User: What is the target, and where does the nanobody sit on it?

Target sequence: MTQDIQFQIECLATELTEMLMAEYDWDIRHALDELYSSTTFAKLNDPECGLYYQGAVYIFQFLKSEIETGKIA

Starting nanobody: QLQLVESGGGLVQAGGSMRLSCAASGSISGKVMGWHRQAPGKQRELVAAILNDRTYYDDSVKGRFTISRDNTKNTVYLQMNSLKVEDTAVYYCARISGGSYNYAYWGQGTQVTVSS

Structure prediction before any mutation:
């Protein structure tokens, strides 16, 4: 994982945390815990997946689906 | 590489106040910053966190502690009021990255001791 990709993933994680807090009215701790435990976040870190090349809005749809249904859509 | 240095700890009487500071070597704007503490024989626990204008506090400190930051000085603060003996711990500043419970950057800690 290059430093540029790591930086991008950190930026996306912060954005996703903010989006979770806004969408579900969660506090910072709950949003971080949910993000970290998600399969969506695991795929975000997977170099063979390439999800980190996408924007936060796109990634958030998978995260919402996972939270609401237990499945990545 | 981000470096975090805590200061402001020491000995204080129960009911007293203390302000901790965390100086960062780089920008903290747009980052999730937090304060953790670890009492003897206990696991490190999140006490407070801040992201932009949003804050989080553990129930044990709500109403007594205030987290804040100054992005122009790259500094995070923890104002601790109405201190109790159970607040005695080493307090750590952290930048919480995308690897949330595995904080990539920790400070060295500052001891806070509350005496009766």
């Amino acid at each position: 994982m290059t430093q540029d990709i790591q930086f991008q993933i950190e930026c996306l994680a912060t954005e996703l945390t903010e989006m979770l807090m806004a969408e579900y009215d969660w506090d910072i701790r709950h949003a971080l815990d949910e993000l970290y435990s998600s399969t969506t976040f695991a795929k975000l870190n997977d170099p063979e997946c390439g999800l980190y090349y996408q924007g936060a809005v796109y990634i958030f749809q998978f995260l919402k689906s996972e939270i609401e249904t237990g499945k990545i859509a | 590489q981000l470096q975090l240095v805590e200061s402001g700890g020491g000995l204080v009487q129960a009911g007293g106040s203390m302000r901790l500071s965390c100086a960062a070597s780089g920008s903290i704007s747009g980052k999730v910053m937090g304060w953790h503490r670890q009492a003897p024989g206990k696991q490190r626990e999140l006490v407070a966190a801040i992201l932009n204008d949003r804050t989080y506090y553990d129930d044990s400190v709500k109403g007594r502690f205030t987290i804040s930051r100054d992005n122009t000085k790259n500094t995070v603060y923890l104002q601790m009021n109405s201190l109790k003996v159970e607040d005695t711990a080493v307090y750590y500043c952290a930048r919480i990255s995308g690897g949330s419970y595995n904080y990539a950057y920790w400070g060295q800690g500052t001891q806070v001791t509350v005496s009766s």

Model: It is a DUF3791 domain-containing protein from Bacteroidales, and the site is mostly helical. Numbering each chain sequentially, the nanobody's CDR2 meets target Glu18, Met21, Asp27, Ile28 and Arg29, while CDR3 meets target Glu10, Leu32 and Tyr36. All structures and effects on binding here are computed, so they are plausible guesses rather than measurements.

User: Take the best design so far as the reference for each trial. Would the nanobody lose grip with arginine in place of Ser97?

Model: Yes, its predicted grip loosens. Ser97 in CDR3 rests against target Glu10 and makes a backbone hydrogen bond to Tyr36. With arginine, no reliable pose emerges, perhaps because the long side chain lacks room. The starting design remains the reference.

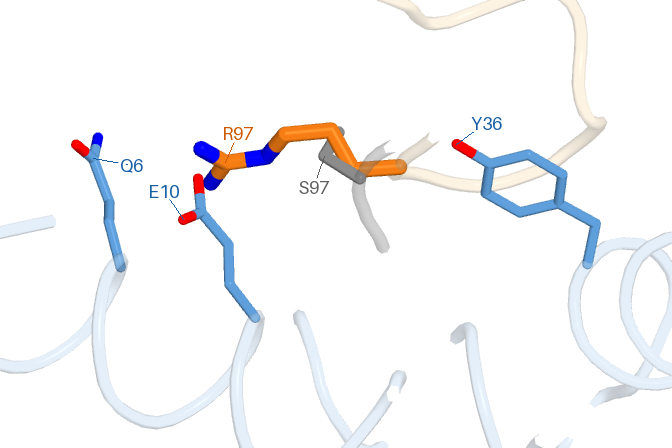
Arginine in place of Ser97, overlaid on the earlier pose near target Gln6, Glu10 and Tyr36, with the old side chain gray, the new orange and the target blue. Here and below, any dashes link polar atoms that lie close in one sampled model; some don't hold up in repeat predictions, and the text doesn't count them.

User: Does tryptophan in place of Lys31, with glycine in place of Ser100, help or harm binding?

Model: It helps predicted binding, and the pair enters the reference. Lys31 in CDR1 has no lasting contact, whereas tryptophan lies against target Phe7, Glu10 and Cys11. Its broad ring probably covers nonpolar surface on that helix. Position 100 only grazes target Tyr36 either way, though this trial alone cannot divide the credit.

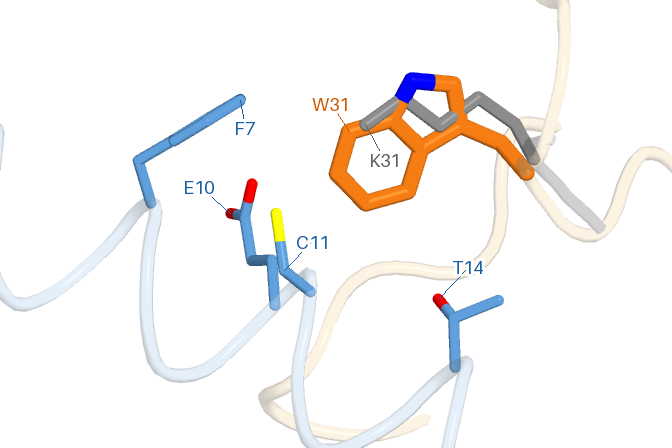
Tryptophan in place of Lys31, beside target Phe7, Glu10, Cys11 and Thr14.

User: What does leucine in place of Thr55 do to the strength of the complex?

Model: Nothing notable is predicted, so Thr55 stays. Both side chains merely brush target Ile28, suggesting that extra hydrophobic bulk at this CDR2 position has little to cover.

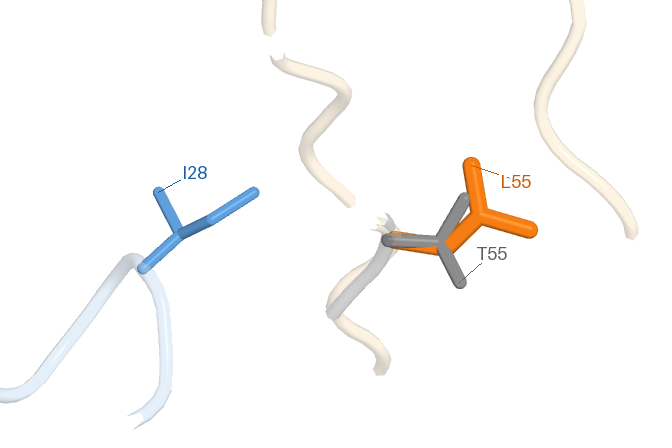
Leucine in place of Thr55, near target Ile28.

User: Is the interaction likely to be reinforced by threonine in place of Leu51 and phenylalanine in place of Ser97?

Model: No, it is predicted to be badly undermined, and neither is kept. Leu51 in CDR2 nestles against target Glu18 and Ile28, while the variant cannot be placed with confidence. Lost nonpolar contact at 51 or crowding at 97 could be responsible.

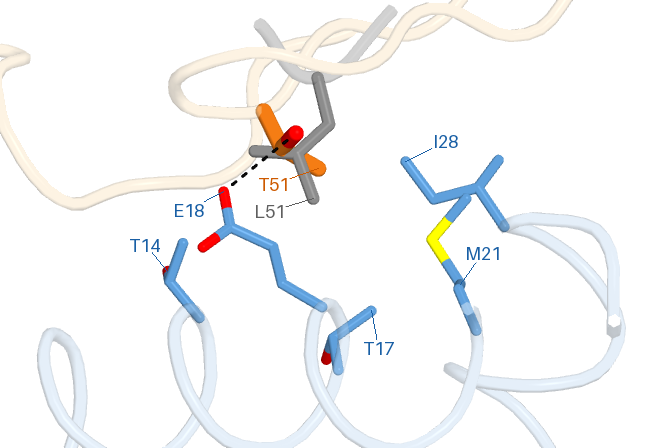
Threonine in place of Leu51, near target Glu18, Met21 and Ile28.

User: Would the nanobody lose grip with leucine in place of Ile50 and glycine in place of Arg54?

Model: Yes, its modelled grip loosens greatly, so the reference stands. In CDR2, Ile50 skims target Ile28, and Arg54 leans on Met21 and Ile28. Glycine removes that side chain and may make the loop floppier, but without a dependable pose the cause is uncertain.

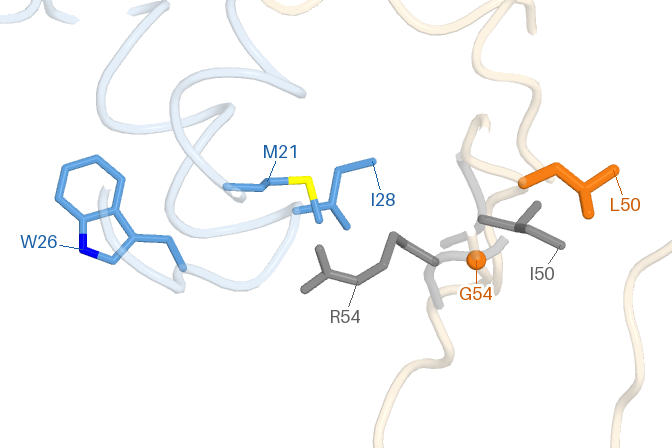
Glycine in place of Arg54 and leucine in place of Ile50, near target Met21, Trp26 and Ile28.

User: Tell me plainly whether phenylalanine in place of Tyr101 helps or harms.

Model: Neither, really, in the prediction, and it is not adopted. Tyr101 in CDR3 only grazes target Leu32, Asp33 and Tyr36, and phenylalanine holds no stable contact. The hydroxyl appears to contribute little.

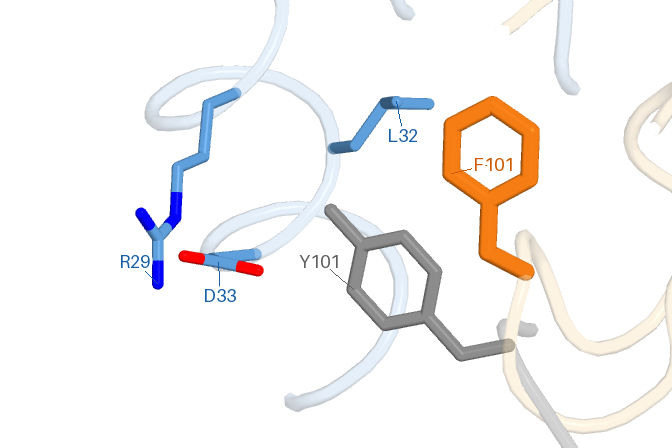
Phenylalanine in place of Tyr101, near target Arg29, Leu32 and Asp33.

User: What do glutamine in place of Asn52 and histidine in place of Tyr56 do to the complex?

Model: They are predicted to weaken it greatly and are dropped. Glutamine preserves the hydrogen bond to target Glu18. Histidine still meets target Ile28 and Arg29, but loses tyrosine's contact with Asp27 and its hydrogen bond to Arg29. The shorter ring is the likelier cause, though it is not tested alone.

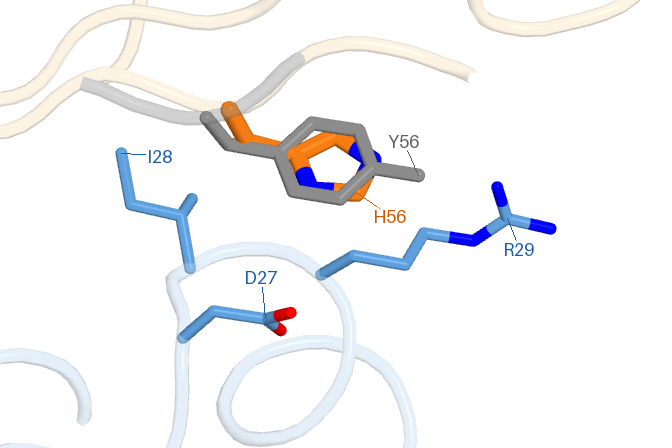
Histidine in place of Tyr56, beside target Asp27, Ile28 and Arg29.

User: Are alanine in place of Ser97 and serine in place of Tyr101 likely to reinforce the interaction?

Model: Yes, reinforcement is predicted, and both join the reference. Ala97 gives up the backbone hydrogen bond to target Tyr36, and Ser101 has no steady partner. Elsewhere, however, nanobody Tyr103 gains contact with target Phe41, and nanobody Tyr105 with target Glu10. The smaller residues may let CDR3 settle differently.

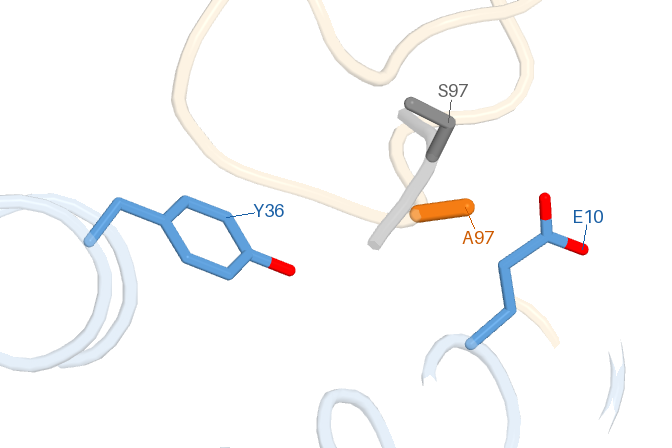
Alanine in place of Ser97, near target Glu10 and Tyr36.

User: Would restoring serine in place of Gly100 cost any grip?

Model: No, the expected grip stays about the same, and Gly100 remains. Serine touches target Asn45 and forms a backbone hydrogen bond with it, but nanobody Arg54 leaves target Ile28 and nanobody Tyr103 leaves target Phe41. These changes may cancel. The result also suggests that Trp31 drove the gain when it arrived with Gly100.

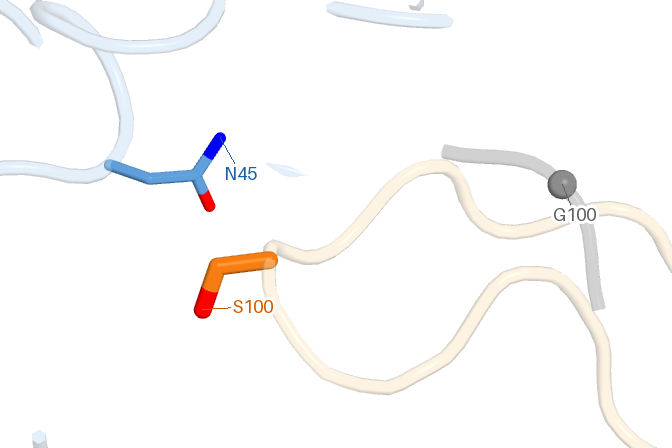
Serine in place of Gly100, near target Asn45, with the old binder overlaid on the new pose.

User: Does aspartate in place of Trp31, with serine in place of Gly99, help or harm?

Model: It harms predicted binding severely, so neither is retained. Aspartate loses the ring's contacts with target Phe7, Glu10 and Cys11, and its charge may be repelled by Glu10. Ser99 picks up target Ile9, while nanobody Arg54 loses target Ile28.

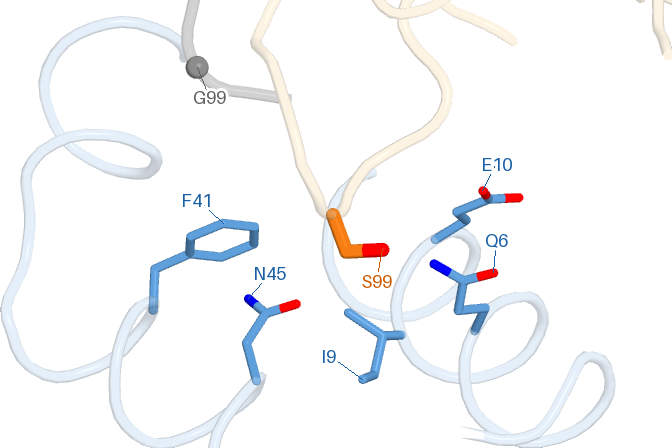
Serine in place of Gly99, near target Gln6, Ile9 and Glu10, with the old binder overlaid on the new pose.

User: How do arginine in place of Tyr103 and methionine in place of Tyr105 affect the complex's strength?

Model: Its computed strength falls sharply, and both CDR3 tyrosines stay. Arg103 trades contact with target Phe41 for a hydrogen bond to Gln6. Met105 loses both the packing and the hydrogen bond with target Glu10, and nanobody Arg54 again leaves target Ile28. The new polar contact apparently cannot replace what the rings supply.

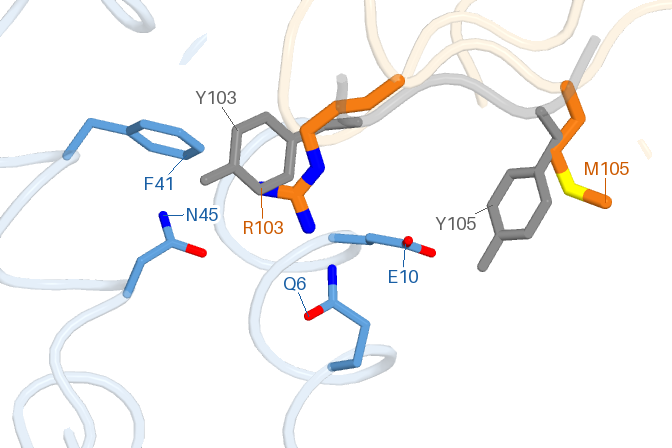
Arginine in place of Tyr103 and methionine in place of Tyr105, near target Gln6, Glu10 and Phe41.

User: Is alanine in place of Gly99 likely to reinforce the interaction?

Model: Yes, the modelled interaction is reinforced, and Ala99 enters the reference. Glycine has no lasting contact, and alanine only brushes target Gln6 and Glu10. Nanobody Ile96 gains target Tyr36, while nanobody Tyr103 loses target Phe41. The contacts explain little, but alanine may steady CDR3 by restricting its backbone.

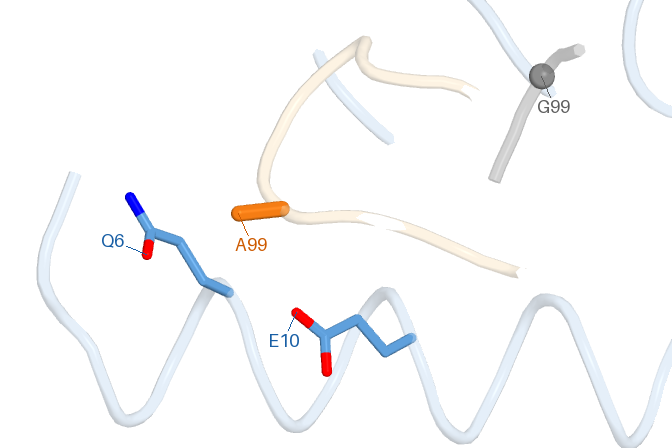
Alanine in place of Gly99, near target Gln6 and Glu10, with the old binder overlaid on the new pose.

User: Would tyrosine in place of Trp31 and phenylalanine in place of Tyr103 loosen the grip?

Model: Yes, a much looser grip is predicted, and the reference holds. Tyr31 only skims the helix that tryptophan covers. Phe103 touches target Tyr36 and Phe41 but lacks Tyr103's backbone hydrogen bond to Tyr36. New contacts elsewhere, with target Ile9, Leu32 and Asn45, seem unable to compensate.

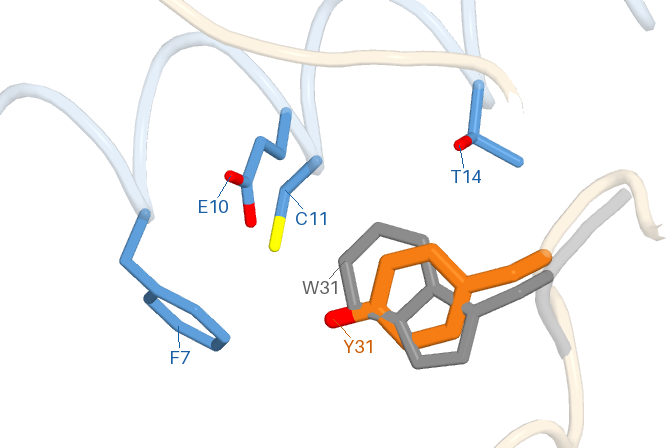
Tyrosine in place of Trp31, near target Phe7, Glu10, Cys11 and Thr14.

User: Do leucine in place of Ala97 and serine in place of Tyr103 help or harm?

Model: They do great harm to predicted binding and are discarded. Leucine gains packing against target Glu10 and a backbone hydrogen bond to Tyr36. Yet Ser103 loses its hold on target Tyr36, and nanobody Ile96 comes off target Leu32 and Tyr36. Bulk at 97, the missing ring, or both may displace the loop.

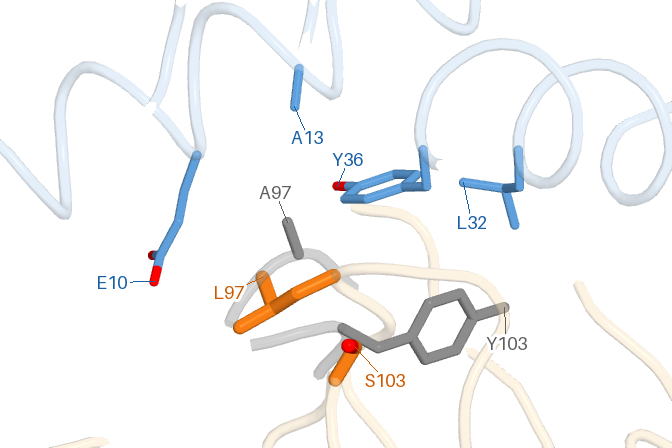
Leucine in place of Ala97 and serine in place of Tyr103, near target Glu10, Leu32 and Tyr36.

User: What happens to the complex with asparagine in place of Arg54 and glutamate in place of Tyr103?

Model: It is expected to be far weaker, so the reference is unchanged. Asn54 keeps target Met21 and adds Ile28, whereas Glu103 loses the contacts with target Tyr36. That points toward the missing aromatic ring, without isolating it.

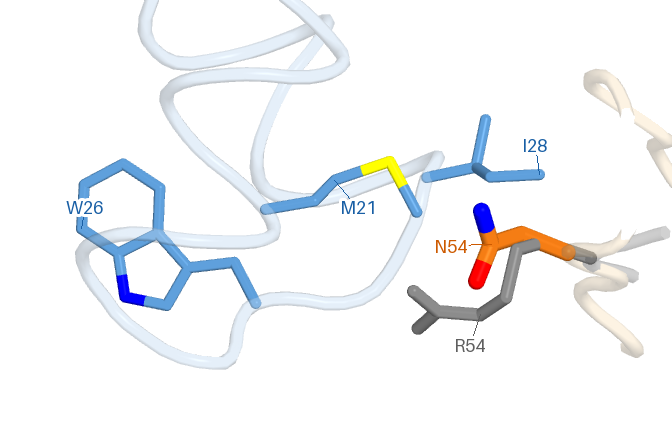
Asparagine in place of Arg54, near target Met21, Trp26 and Ile28.

User: Might isoleucine in place of Trp31 and phenylalanine in place of Ile50 reinforce the interaction?

Model: No, the prediction has it heavily undermined, and neither carries forward. Ile31 reaches target Phe7 and Glu10 but not Cys11, and Phe50 loses a faint touch on target Ile28. The pose shifts, gaining contacts at target Thr14 and Leu32 but shedding others at Asp27, Ile28 and Tyr36. Either substitution could cause that movement.

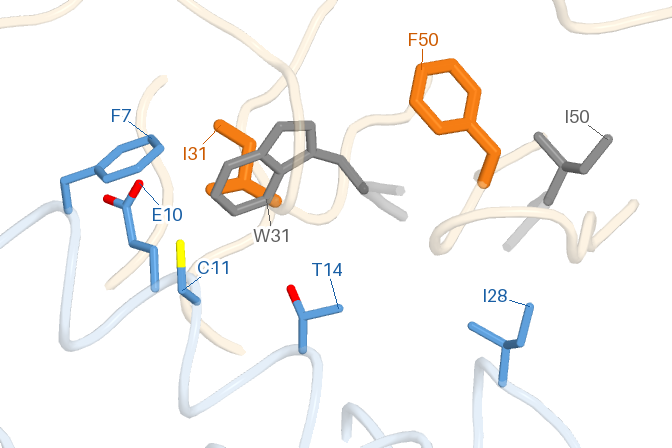
Isoleucine in place of Trp31 and phenylalanine in place of Ile50, near target Phe7, Glu10, Cys11 and Ile28.

User: Would the nanobody lose grip with valine in place of Ala49?

Model: Yes, its computed grip loosens greatly, so Ala49 stays. Both residues sit against target Ile28. With valine, nanobody Ala97 gains target Glu10, but nanobody Ile96 loses target Tyr36, and nanobody Tyr105 loses its hydrogen bond to Glu10. A branched side chain in this CDR2 spot may act as a wedge, disturbing distant contacts.

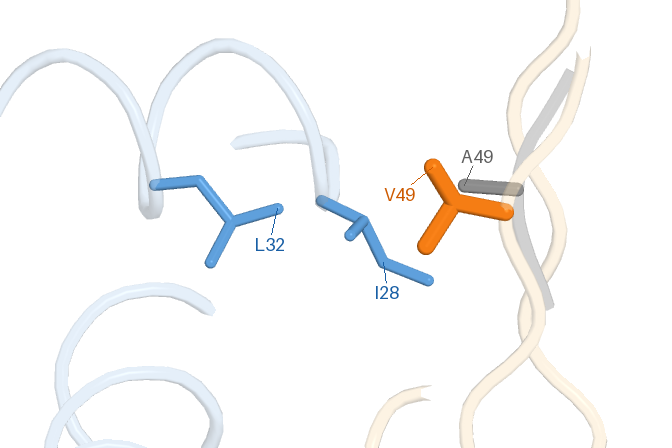
Valine in place of Ala49, beside target Ile28 and Leu32.

User: Tell me whether valine in place of Leu51 and serine in place of Tyr56 help or harm.

Model: They harm modelled binding and are left out. Val51 keeps target Glu18 and Ile28 and adds Met21. Ser56 retains only target Ile28, losing Asp27 and Arg29, hydrogen bond included. As with histidine, tyrosine's reach seems to be missed.

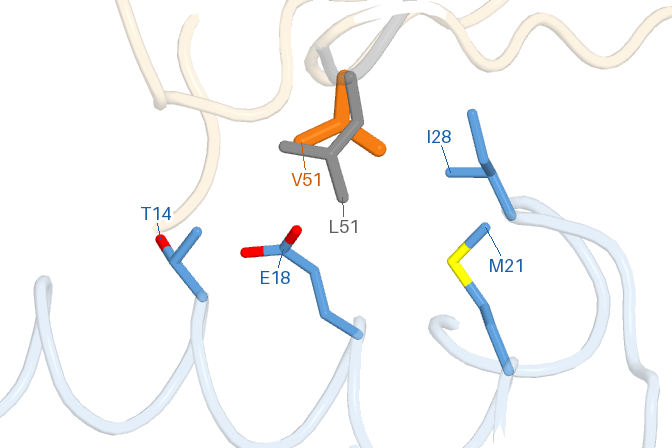
Valine in place of Leu51, near target Glu18, Met21 and Ile28.

User: What do isoleucine in place of Ala49 and valine in place of Ile96 do to the complex's strength?

Model: They cut its predicted strength sharply, and neither is kept. Ile49 reaches beyond target Ile28 to Arg29 and Leu32, but nanobody Leu51 and Tyr56 lose Ile28, which fits the wedge idea. The shorter Val96 loses target Leu32 and scarcely reaches Tyr36, and nanobody Tyr103 no longer rests on that ring.

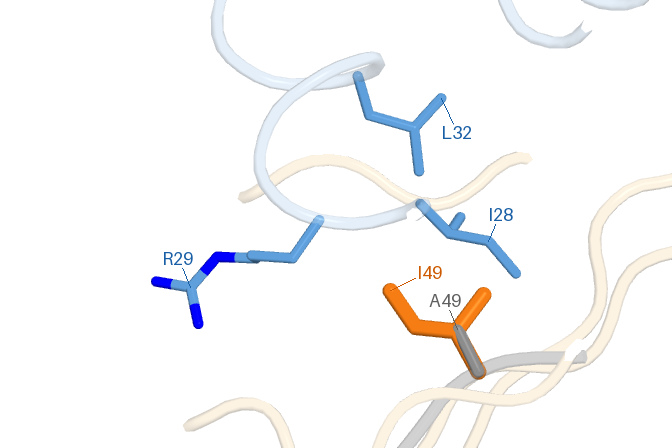
Isoleucine in place of Ala49, beside target Ile28, Arg29 and Leu32.

User: Which design comes out best overall?

Model: The one carrying Trp31, Ala97, Ala99, Gly100 and Ser101. It is predicted to bind far better than the start, with a confidently modelled interface.

Final nanobody: QLQLVESGGGLVQAGGSMRLSCAASGSISGWVMGWHRQAPGKQRELVAAILNDRTYYDDSVKGRFTISRDNTKNTVYLQMNSLKVEDTAVYYCARIAGAGSNYAYWGQGTQVTVSS

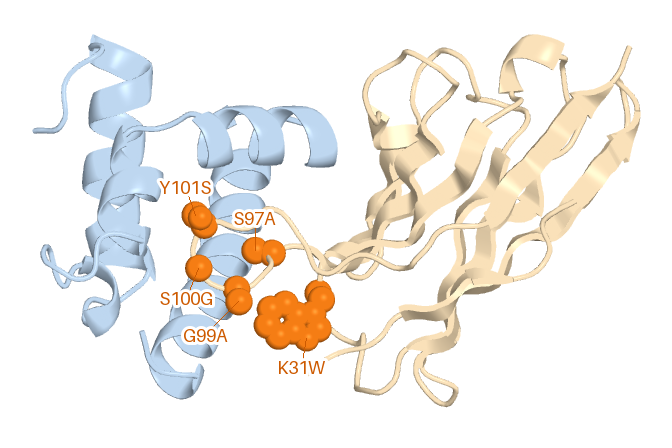
The final complex, with the target pale blue, the nanobody pale orange and side chains that differ from the start as orange spheres.

User: What does this target want from a binder?

Model: The predictions favor tryptophan at nanobody position 31, covering target Phe7, Glu10 and Cys11. Around target Ile28, they favor a small Ala49, a nonpolar Leu51 and Tyr56, which also hydrogen bonds to target Arg29. Nanobody Leu46, Asn52 and Arg54 add contacts with target Arg29, Glu18 and Met21, respectively.

In CDR3, the favored design holds target Glu10 through a salt bridge from Arg95 and a hydrogen bond from Tyr105, and covers target Tyr36 with Ile96 and Tyr103. Alanine suits positions 97 and 99, while 55, 100 and 101 appear more tolerant.

The predictions argue against bulk at 49 or 97, and against replacing the nanobody's Trp31, Tyr56, Tyr103 or Tyr105, although the evidence for those aromatic residues comes from paired substitutions.